Mutating a nanobody against an SDR family oxidoreductase

The target was an SDR family oxidoreductase from the Terrabacteria group, possibly a single domain of it. The starting nanobody laid its CDR3 along a target strand and against neighbouring hydrophobic helices and loops. All structures and binding outcomes here were computed, and none was measured.

Target sequence: MHELNVADKSGVQALPATVARRWGAVDGLVHCAGIIQPFTRLKDLDFETIDRVFSVNWSGTLYLTKTFLPVLLDRPEGHIVNVSSMGGFLPVPGQTIYGASKAAVKLLTEGLHAECEGTTVRVTSVFPGGVATNIGANSGVAMPVDEAAAARQAGRITTPERAARDILDGMERDAYRVLIGSDARMMDRLYRLSPRRAAGLIATKMKDLLNR

Starting nanobody: QVQLQESGGGLVQAGGSLRLSCAASGNISDFSFVGWYRQAPGKERELVASIVIKGGINYADSVKGRFTISRDNAKNTVYLQMNSLKPEDTAVYYCAASRFFIIIGKKPIPLGPDYWGQGTQVTVSS

In silico complex, binder last:
């Protein structure tokens, strides 16, 4: 395996030939990874970090998706799965640039789904929840054990096995979008009904972490 | 910049157990593929176990039922619990992570683990 920089357009453009030589025909592309920003307000976030988040999360997803799309269109059945985030539709203070990058992935993926209608390529957007847990781990502030246990019991933080099952199930049924975790499902519903109330709720939950 | 560091290797008698740890300097949950590879003397490096898409778990046939991969996001660590060890499991074990994978047939193929650990030796005596 050789190192791949997904922000390197030329390197990504060479991948289909390399993959065809080593493994044969590609039936799917799954892009689930990105980088998160430090948990801090935009005014305190440096430009280098902003640029890197977008080059990896946005440009990398765009380059891979665009490069493999014609390869997948030549297959009897193809799949594209791009992982956004609950933070891609729900504005989270302290994660504004991360959220913007994942919102771009969301809209790209949903728009591509519409373009692929009537073709053999299926396109799925995935929105994992667990925003509070991810922010705590990234900032070095752990979620209290009682709160983590309660969230897991309520289904807000999905086990690794369940998350994989949800994504695989979505691919098999050609789902338009997959929401992972009850928190993602609930906040998706609330945001669609009242964006201001949903944004206010998450801002209130994040207030203590931001004021530290 | 992500760095991976393995630990937990050592010498163990056949039938014994070891638990390998892979600590990451970056957020390991950002990777669509996290896995353990091994390389026995004179052999090519092979995938042993992986976590794909934040929880999809795959094992090589030679270790199914004996090895368990897991992840602790709070500790930013990936584990490989190795039970019922055999002399054939003797190898250097490497932790690796990648941001994406492709599907060929129904098999997930990571396109280059972006990051590798330095490896930890596991020796199983008969």
């Amino acid at each position: 395996m050789h190192e791949l920089n997904v922000a390197d357009k030329s390197g990504v453009q060479a991948l289909p030939a390399t993959v065809a030589r080593r493994w044969g025909a590609v039936d799917g592309l799954v892009h689930c990874a990105g980088i998160i920003q430090p948990f801090t307000r935009l005014k305190d976030l440096d430009f280098e970090t902003i640029d890197r988040v977008f080059s990896v999360n946005w440009s990398g997803t765009l380059y891979l998706t665009k490069t493999f799309l014609p390869v997948l269109l030549d297959r009897p059945e193809g799949h594209i799965v791009n992982v956004s985030s609950m933070g891609g539709f729900l504005p989270v203070p302290g994660q504004t640039i991360y959220g913007a990058s994942k919102a771009a992935v969301k809209l790209l993926t949903e728009g591509l789904h519409a373009e692929c209608e009537g073709t053999t390529v299926r396109v799925t957007s995935v929105f994992p929840g667990g925003v509070a847990t991810n922010i705590g781990a990234n900032s070095g502030v752990a979620m209290p054990v009682d709160e983590a246990a309660a969230a897991r019991q309520a289904g807000r933080i999905t086990t690794p096995e369940r998350a994989a099952r949800d994504i695989l199930d979505g691919m098999e049924r050609d789902a338009y979008r997959v929401l992972i975790g009850s928190d993602a499902r609930m906040m998706d519903r609330l945001y669609r009904l009242s964006p201001r109330r949903a944004a206010g709720l998450i801002a209130t939950k994040m207030k203590d972490l931001l004021n530290r | 910049q992500v760095q991976l560091q393995e630990s937990g290797g050592g010498l163990v008698q056949a039938g014994g157990s070891l638990r390998l740890s892979c600590a990451a300097s970056g957020n390991i949950s950002d990777f669509s593929f996290v896995g353990w590879y091994r390389q026995a003397p004179g052999k090519e490096r092979e995938l042993v176990a992986s976590i794909v898409i934040k929880g999809g778990i795959n094992y090589a046939d030679s270790v199914k039922g004996r090895f368990t991969i897991s992840r602790d996001n709070a500790k930013n660590t990936v584990y490989l619990q190795m039970n019922s060890l055999k002399p054939e499991d003797t190898a250097v074990y490497y932790c690796a992570a990648s941001r994406f994978f492709i599907i060929i047939g129904k098999k997930p193929i990571p396109l280059g683990p972006d990051y590798w650990g330095q490896g930890t030796q596991v020796t199983v005596s008969s």

Numbering is sequential along each chain, without an antibody scheme. Mutated residues belong to the binder, and their contact partners to the target. Each variant was built on and compared with the current lead, initially the starting nanobody.

Variant 1 combined p.Ser32Ala (CDR1), p.Lys54Asp and p.Gly56Asp (CDR2), and p.Ile103Asn (CDR3). Ser32 had touched target Cys32, the CDR2 residues had no steady partners, and Ile103 had made backbone hydrogen bonds with Asp27 and Gly28 while resting against Gly28 and Val30. The prediction was that binding went sharply down. No reliable pose emerged. Asparagine, polar and a poorer strand former, may have disturbed the pairing.

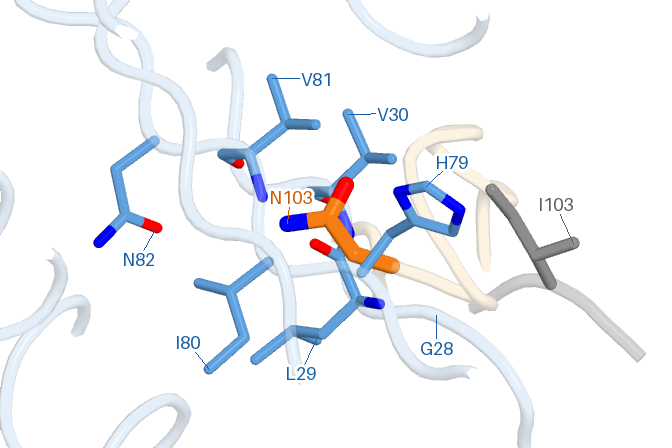
p.Ile103Asn overlaid on the earlier pose near target Gly28, Leu29 and Val30, with the old side chain gray, the new orange and target residues blue. These views use one predicted model apiece and draw its polar contacts as dashes; the description keeps to bonds found in a majority of the models.

Variant 2 carried p.Asp30Leu (CDR1) with p.Arg99Val, p.Phe100Leu and p.Gly112Ala (CDR3). Asp30 had grazed Cys32 and Ala33, and Gly112 had grazed His2. Arg99 had paired backbones with Ala33, while Phe100 sat among Leu4, Val6, His31 and Leu64. The variant was expected to fall short of the current lead. Its placement was uncertain, leaving the cause unclear.

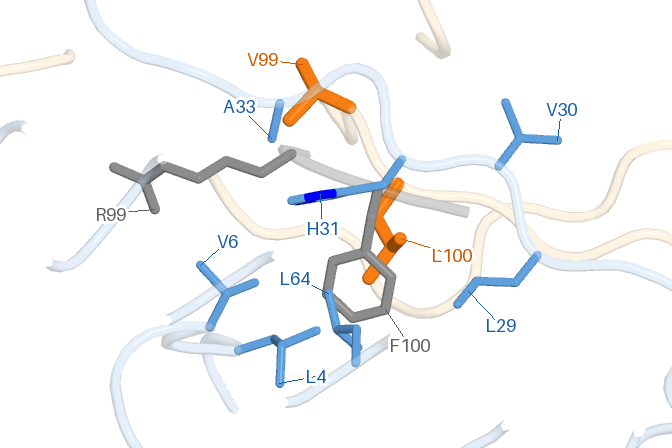
p.Phe100Leu and p.Arg99Val with target Leu4, Val6, His31, Ala33 and Leu64.

Variant 3 introduced p.Val52Ile, p.Gly56Thr, p.Phe101Trp and p.Pro113Arg. Val52 (CDR2) had brushed Ala164, Gly56 had no steady partner, and Pro113 (CDR3) had brushed Met1. Phe101 had lain against Val30, their backbones hydrogen-bonded. The mutations decreased predicted affinity. No dependable complex was modelled; tryptophan may have been too bulky beside the strand.

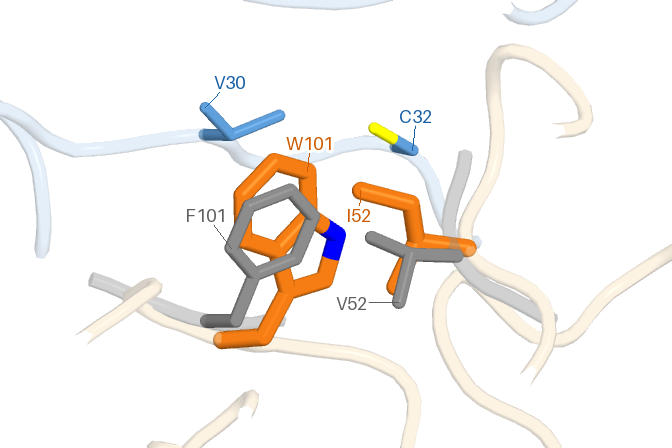
p.Phe101Trp and p.Val52Ile overlaid on the earlier pose with target Val30 and Cys32.

Variant 4 combined p.Ile53Tyr, p.Phe101Arg and p.Ile103Tyr. Ile53 (CDR2) had skimmed Ala164, while Phe101 and Ile103 had paired with the target strand and covered Val30. The computed call was that binding dropped steeply. The pose was unresolved, perhaps because a charge and larger rings suited this nonpolar surface poorly.

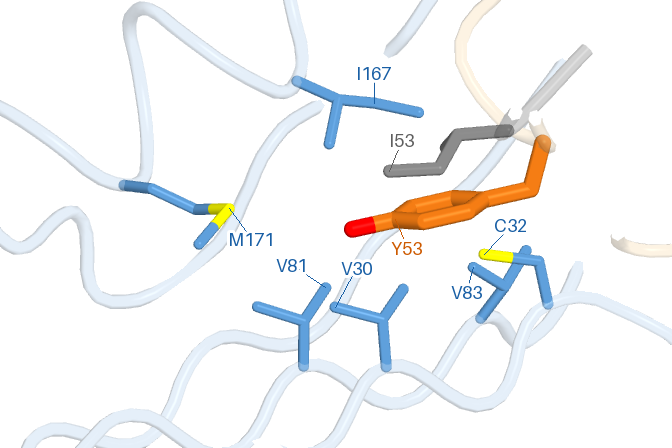
p.Ile53Tyr overlaid on the earlier pose with target Val30, Cys32, Ile167 and Met171.

Variant 5 carried p.Lys54Leu, p.Phe100Leu and p.Ile104Thr. Lys54 had lacked a steady partner, Phe100 had occupied the pocket around Leu64, and Ile104 (CDR3) had leaned on Trp23 and Ala25. The variant was expected to roughly equal the current lead and was not retained. Leu54 reached Val30, Ile167, Leu168 and Met171, and Thr104 hydrogen-bonded to the Trp23 and Ala25 backbone. Leu100 kept His31 and Leu64 but lost Leu4 and Val6, so gains and losses may have cancelled.

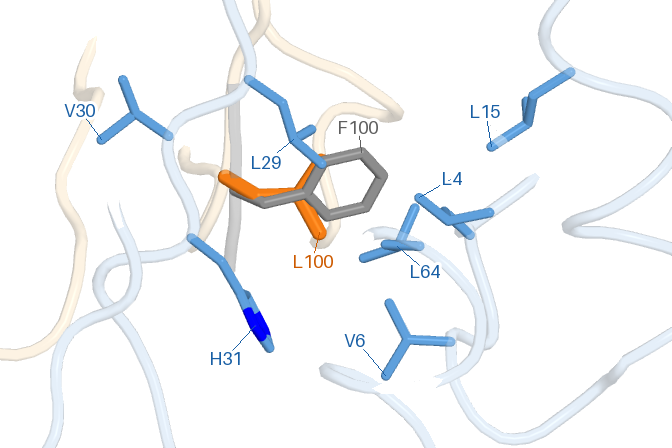
p.Phe100Leu with target Leu4, Val6, His31 and Leu64.

Variant 6 introduced p.Lys54Ser, p.Ile102Leu, p.Pro113Leu and p.Asp114Glu. Lys54 had been unengaged. In CDR3, Ile102 had contacted Val19, Val26 and Phe68, Pro113 had grazed Met1, and Asp114 had grazed Glu3 and Leu4. The mutations increased predicted affinity, and this became the current lead. The pose shifted: Leu102 added Leu29, Leu113 settled against Met1, Ser54 brushed Ala164, Ile167 and Leu168, and Glu114 stayed peripheral. Better hydrophobic fit may have outweighed losing binder Arg99's contact with Ala33 and binder Gly105's hydrogen bond to Asp27.

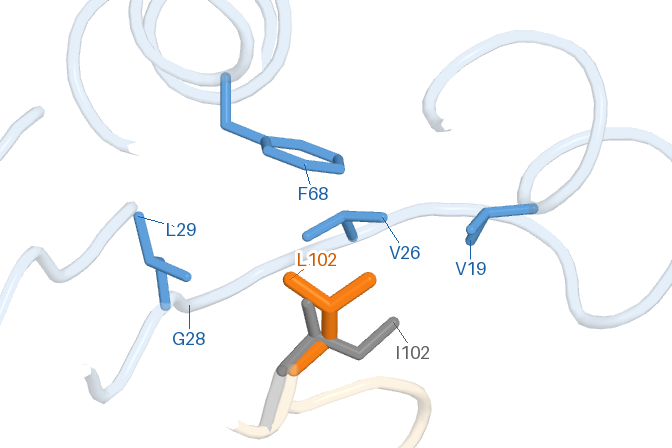
p.Ile102Leu with target Val19, Val26, Leu29 and Phe68.

Variant 7 combined p.Leu102Pro, p.Ile104Phe and p.Leu111Ser, all in CDR3. Leu102 had filled the patch around Phe68, Ile104 had touched Trp23, Ala25 and Val26, and Leu111 had touched Trp23. The prediction put binding far down. No credible pose remained. Proline lacks an amide hydrogen and restricts the backbone, so it plausibly broke the strand.

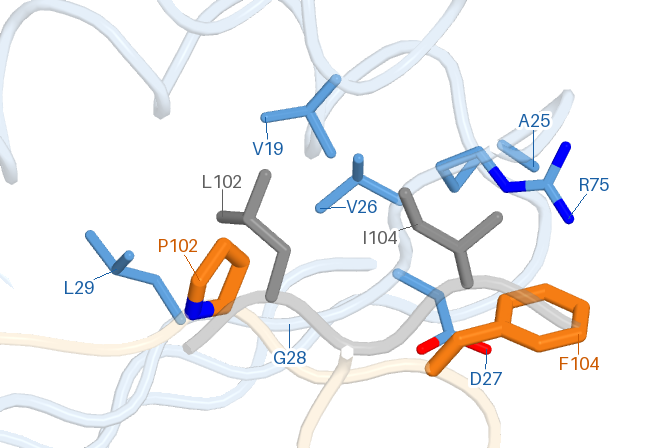
p.Ile104Phe and p.Leu102Pro with target Val19, Ala25, Val26 and Leu29.

Variant 8 carried p.Ser32Met, p.Phe100Tyr, p.Gly112Ile and p.Glu114Ile. Phe100 had nestled among Leu4, Val6, His31 and Leu64. The others had made only glancing contacts: Ser32 with Val30 and Cys32, Gly112 with Leu4, and Glu114 with Glu3 and Leu4. The variant was expected to fall well short of the current lead. It could not be placed reliably; a buried hydroxyl or the added bulk might have been responsible.

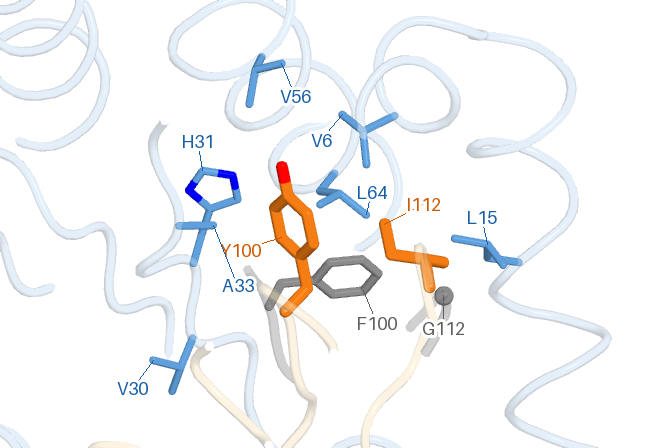
p.Phe100Tyr and p.Gly112Ile with target Val6, Leu15, His31 and Leu64.

Variant 9 introduced p.Asn27Leu, p.Ser54Gly and p.Gly105Trp. Asn27 (CDR1) had hydrogen-bonded to Asn134, Ser54 had skimmed the helix bearing Ile167, and Gly105 had skimmed Ala25 and Asp27. Predicted affinity decreased greatly. The complex was poorly defined. Leucine cannot make side-chain hydrogen bonds, and tryptophan may have crowded the CDR3 loop.

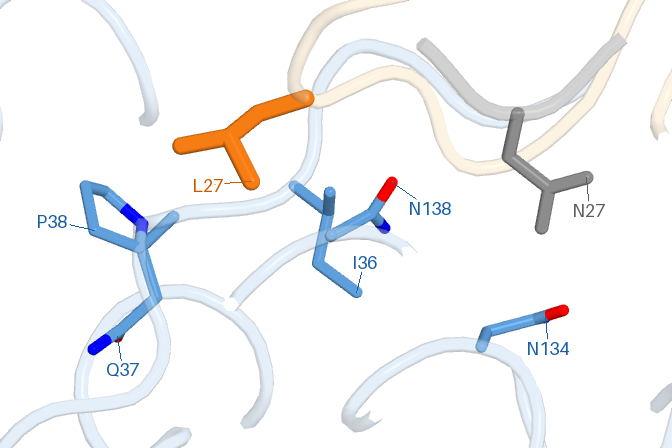
p.Asn27Leu overlaid on the earlier pose with target Ile36, Asn134 and Asn138.

Variant 10 combined p.Arg99Phe, p.Phe101Tyr and p.Leu111Glu. Arg99 had hydrogen-bonded to the Cys32 and Gly34 backbone, Phe101 had paired with Val30, and Leu111 had rested on Trp23. Computed binding went sharply up, making this the current lead. Phe99 kept the Cys32 bond and lay against Gly34, Ile35 and Val56, while Tyr101 preserved the Val30 pairing. Glu111 touched Val19, formed a salt bridge with Arg22 and hydrogen-bonded to Trp23. The pose shifted, and binder Asn27 and Ser29 gained backbone bonds to Ile36 and Gly34, respectively. Nonpolar burial, charge pairing and CDR1 engagement may all have contributed.

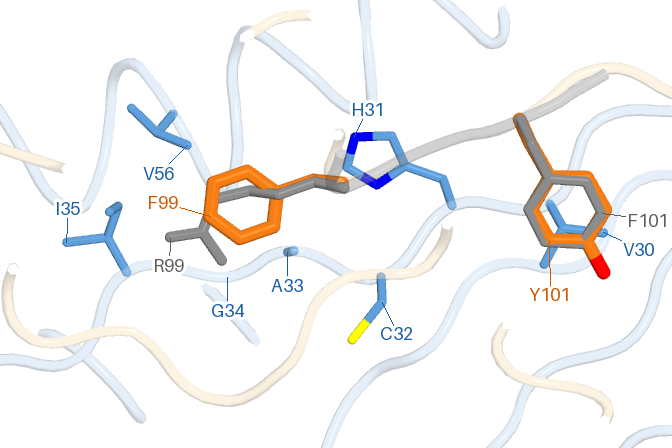
p.Arg99Phe and p.Phe101Tyr with target Val30, Cys32, Gly34, Ile35 and Val56.

Variant 11 carried p.Tyr101Trp and p.Leu102Ser. Tyr101 had paired with Val30, and Leu102 had contacted Val19, Val26, Leu29 and Phe68. The variant was expected to trail the current lead by a wide margin. No trustworthy pose was found. Serine probably left the hydrophobic patch unfilled, although tryptophan at 101 was also suspect after variant 3.

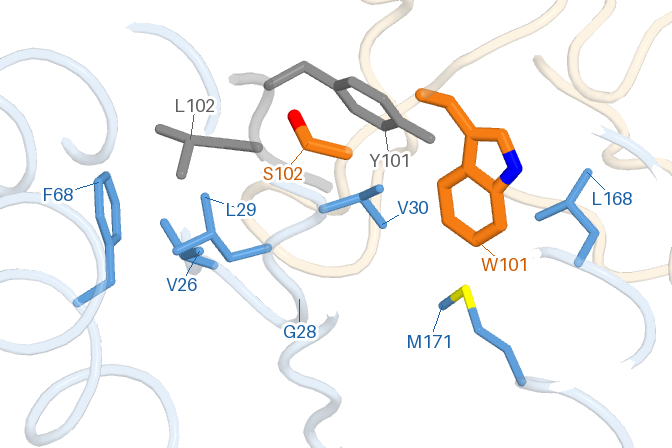
p.Leu102Ser and p.Tyr101Trp with target Val26, Leu29, Val30 and Phe68.

Variant 12 introduced p.Ser32Lys, p.Gly55Leu and p.Phe100His. Ser32 had hydrogen-bonded to the Cys32 backbone, Gly55 (CDR2) had grazed Ala164, and Phe100 had contacted Leu4, Val6, Leu15, Leu29, His31 and Leu64. The mutations strongly reduced predicted affinity. In a shifted pose, His100 touched only Val6 and Ala33, and CDR1 lost its bonds to Gly34 and Ile36. These losses apparently outweighed the additions, which included Lys32 against Cys32 and Gly34, Leu55 against Ala164 and Ile167, and a salt bridge from binder Glu44 to Arg22.

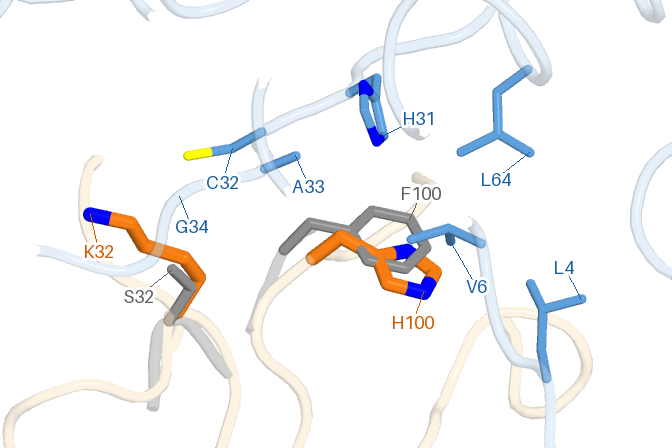
p.Phe100His and p.Ser32Lys, with the old binder overlaid on the new pose, near target Val6, Cys32, Ala33 and Gly34.

Variant 13 combined p.Ile53Val, p.Phe99Leu and p.Phe100Ala. Ile53 had touched Cys32 and Ile167, Phe99 had covered Gly34, Ile35 and Val56, and Phe100 had filled its pocket. The prediction was that binding went down. Val53 made only light contacts, Leu99 kept just the Cys32 backbone bond, and Ala100 reached only His31. Despite small gains elsewhere, the smaller side chains probably buried too little surface.

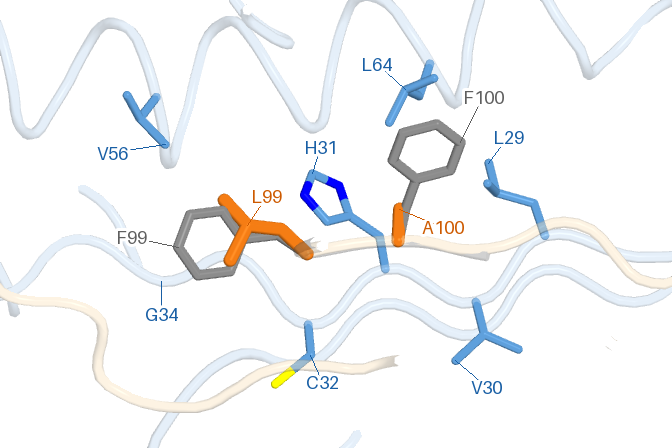
p.Phe99Leu and p.Phe100Ala with target His31, Cys32, Gly34, Val56 and Leu64.

Variant 14 carried p.Ile104Val and p.Gly105Ala. Ile104 had lain along Trp23 to Val26, and the Gly105 backbone had again been hydrogen-bonded to Asp27. The variant was expected to about match the current lead, which was kept. Val104 retained the same partners, while Ala105 merely brushed Ala25 and Asp27, suggesting that the hydrogen bond was dispensable.

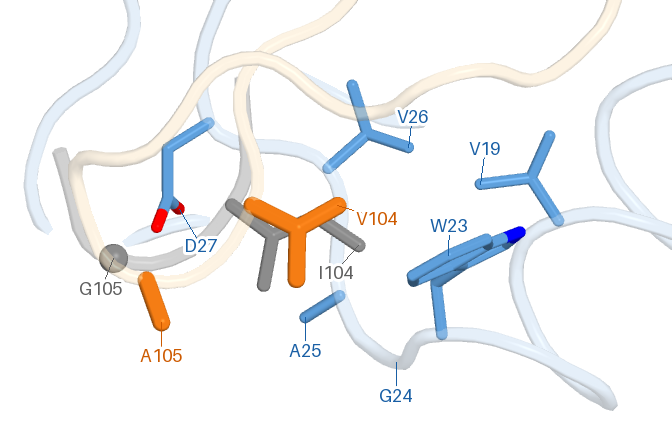
p.Ile104Val and p.Gly105Ala with target Trp23, Gly24, Ala25, Val26 and Asp27.

Variant 15 introduced p.Ser29Val, p.Leu102Arg and p.Glu111Leu. Ser29 had hydrogen-bonded to Gly34 and touched Ile135, Leu102 had occupied the Phe68 patch, and Glu111 had engaged Val19, Arg22 and Trp23. Predicted affinity fell steeply. The model gave no firm placement. Burying arginine was probably costly, and neither the serine hydroxyl nor the salt bridge could be replaced by a nonpolar side chain.

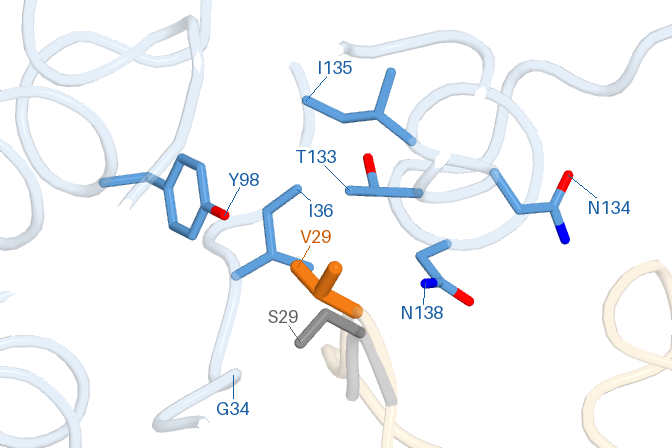
p.Ser29Val with target Gly34, Ile36, Asn134 and Ile135.

Variant 16 combined p.Tyr101Phe and p.Leu113Val, whose original residues had paired backbones with Val30 and Leu4, respectively. Computed binding stayed essentially flat, and the current lead stood. Both pairings survived, suggesting that the tyrosine hydroxyl had contributed little to variant 10.

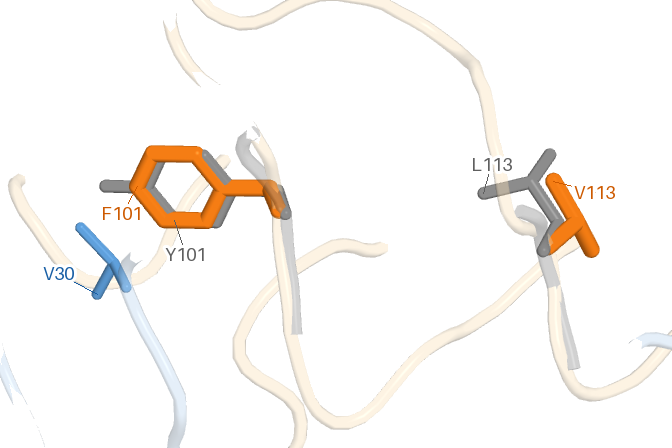
p.Tyr101Phe and p.Leu113Val with target Val30.

Variant 17 carried p.Ser32Ala and p.Ile57Thr. Ser32 had hydrogen-bonded to the Cys32 backbone, and Ile57 (CDR2) had no steady partner. The variant was expected to surpass the current lead, and it replaced it. Ala32 only grazed Val30 and Cys32, Thr57 remained unengaged, and binder framework Trp116 gained a backbone hydrogen bond to Glu3. The contacts at the mutated positions did not explain the gain.

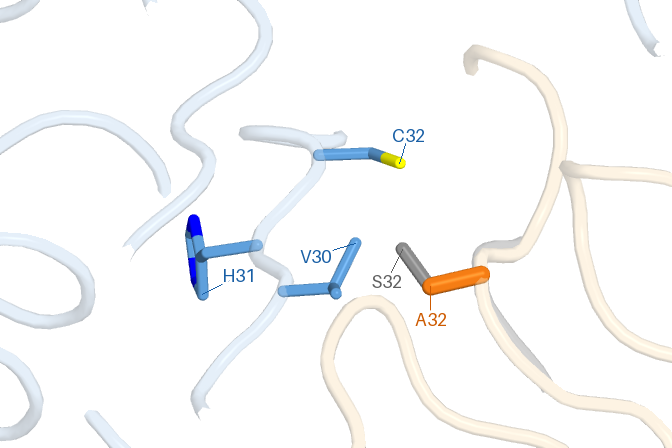
p.Ser32Ala with target Val30, His31 and Cys32.

Variant 17 was the best design overall, accumulating the mutations of variants 6, 10 and 17. It had a confidently modelled interface and was predicted to bind far better than the starting nanobody.

Final nanobody: QVQLQESGGGLVQAGGSLRLSCAASGNISDFAFVGWYRQAPGKERELVASIVISGGTNYADSVKGRFTISRDNAKNTVYLQMNSLKPEDTAVYYCAASFFYLIIGKKPIPEGLEYWGQGTQVTVSS

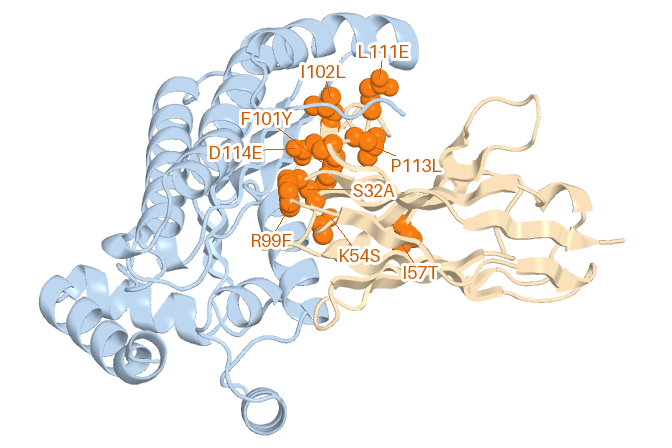
The final complex, with the target pale blue, the binder pale orange and side chains differing from the start shown as orange spheres.

Because mutations always came in groups, individual preferences remain inferences. The predictions favor a CDR3 strand, binder positions 99 to 103, that pairs with the target backbone from Asp27 to Cys32 and covers the hydrophobic surfaces alongside. It is best served by phenylalanine at 99 and 100, phenylalanine or tyrosine at 101, leucine at 102 and isoleucine at 103, with isoleucine or valine following at 104.

Around that core, the predictions favor binder Glu111 facing target Arg22 and Trp23, Asn27 and Ser29 along the target's Gly34 to Ile36 loop, Ile53 against target Ile167, and small residues at binder positions 32 and 105. They argue against shrinking or adding polarity to the ring at 100, tryptophan or arginine at 101, proline or polar residues at 102, and asparagine or tyrosine at 103.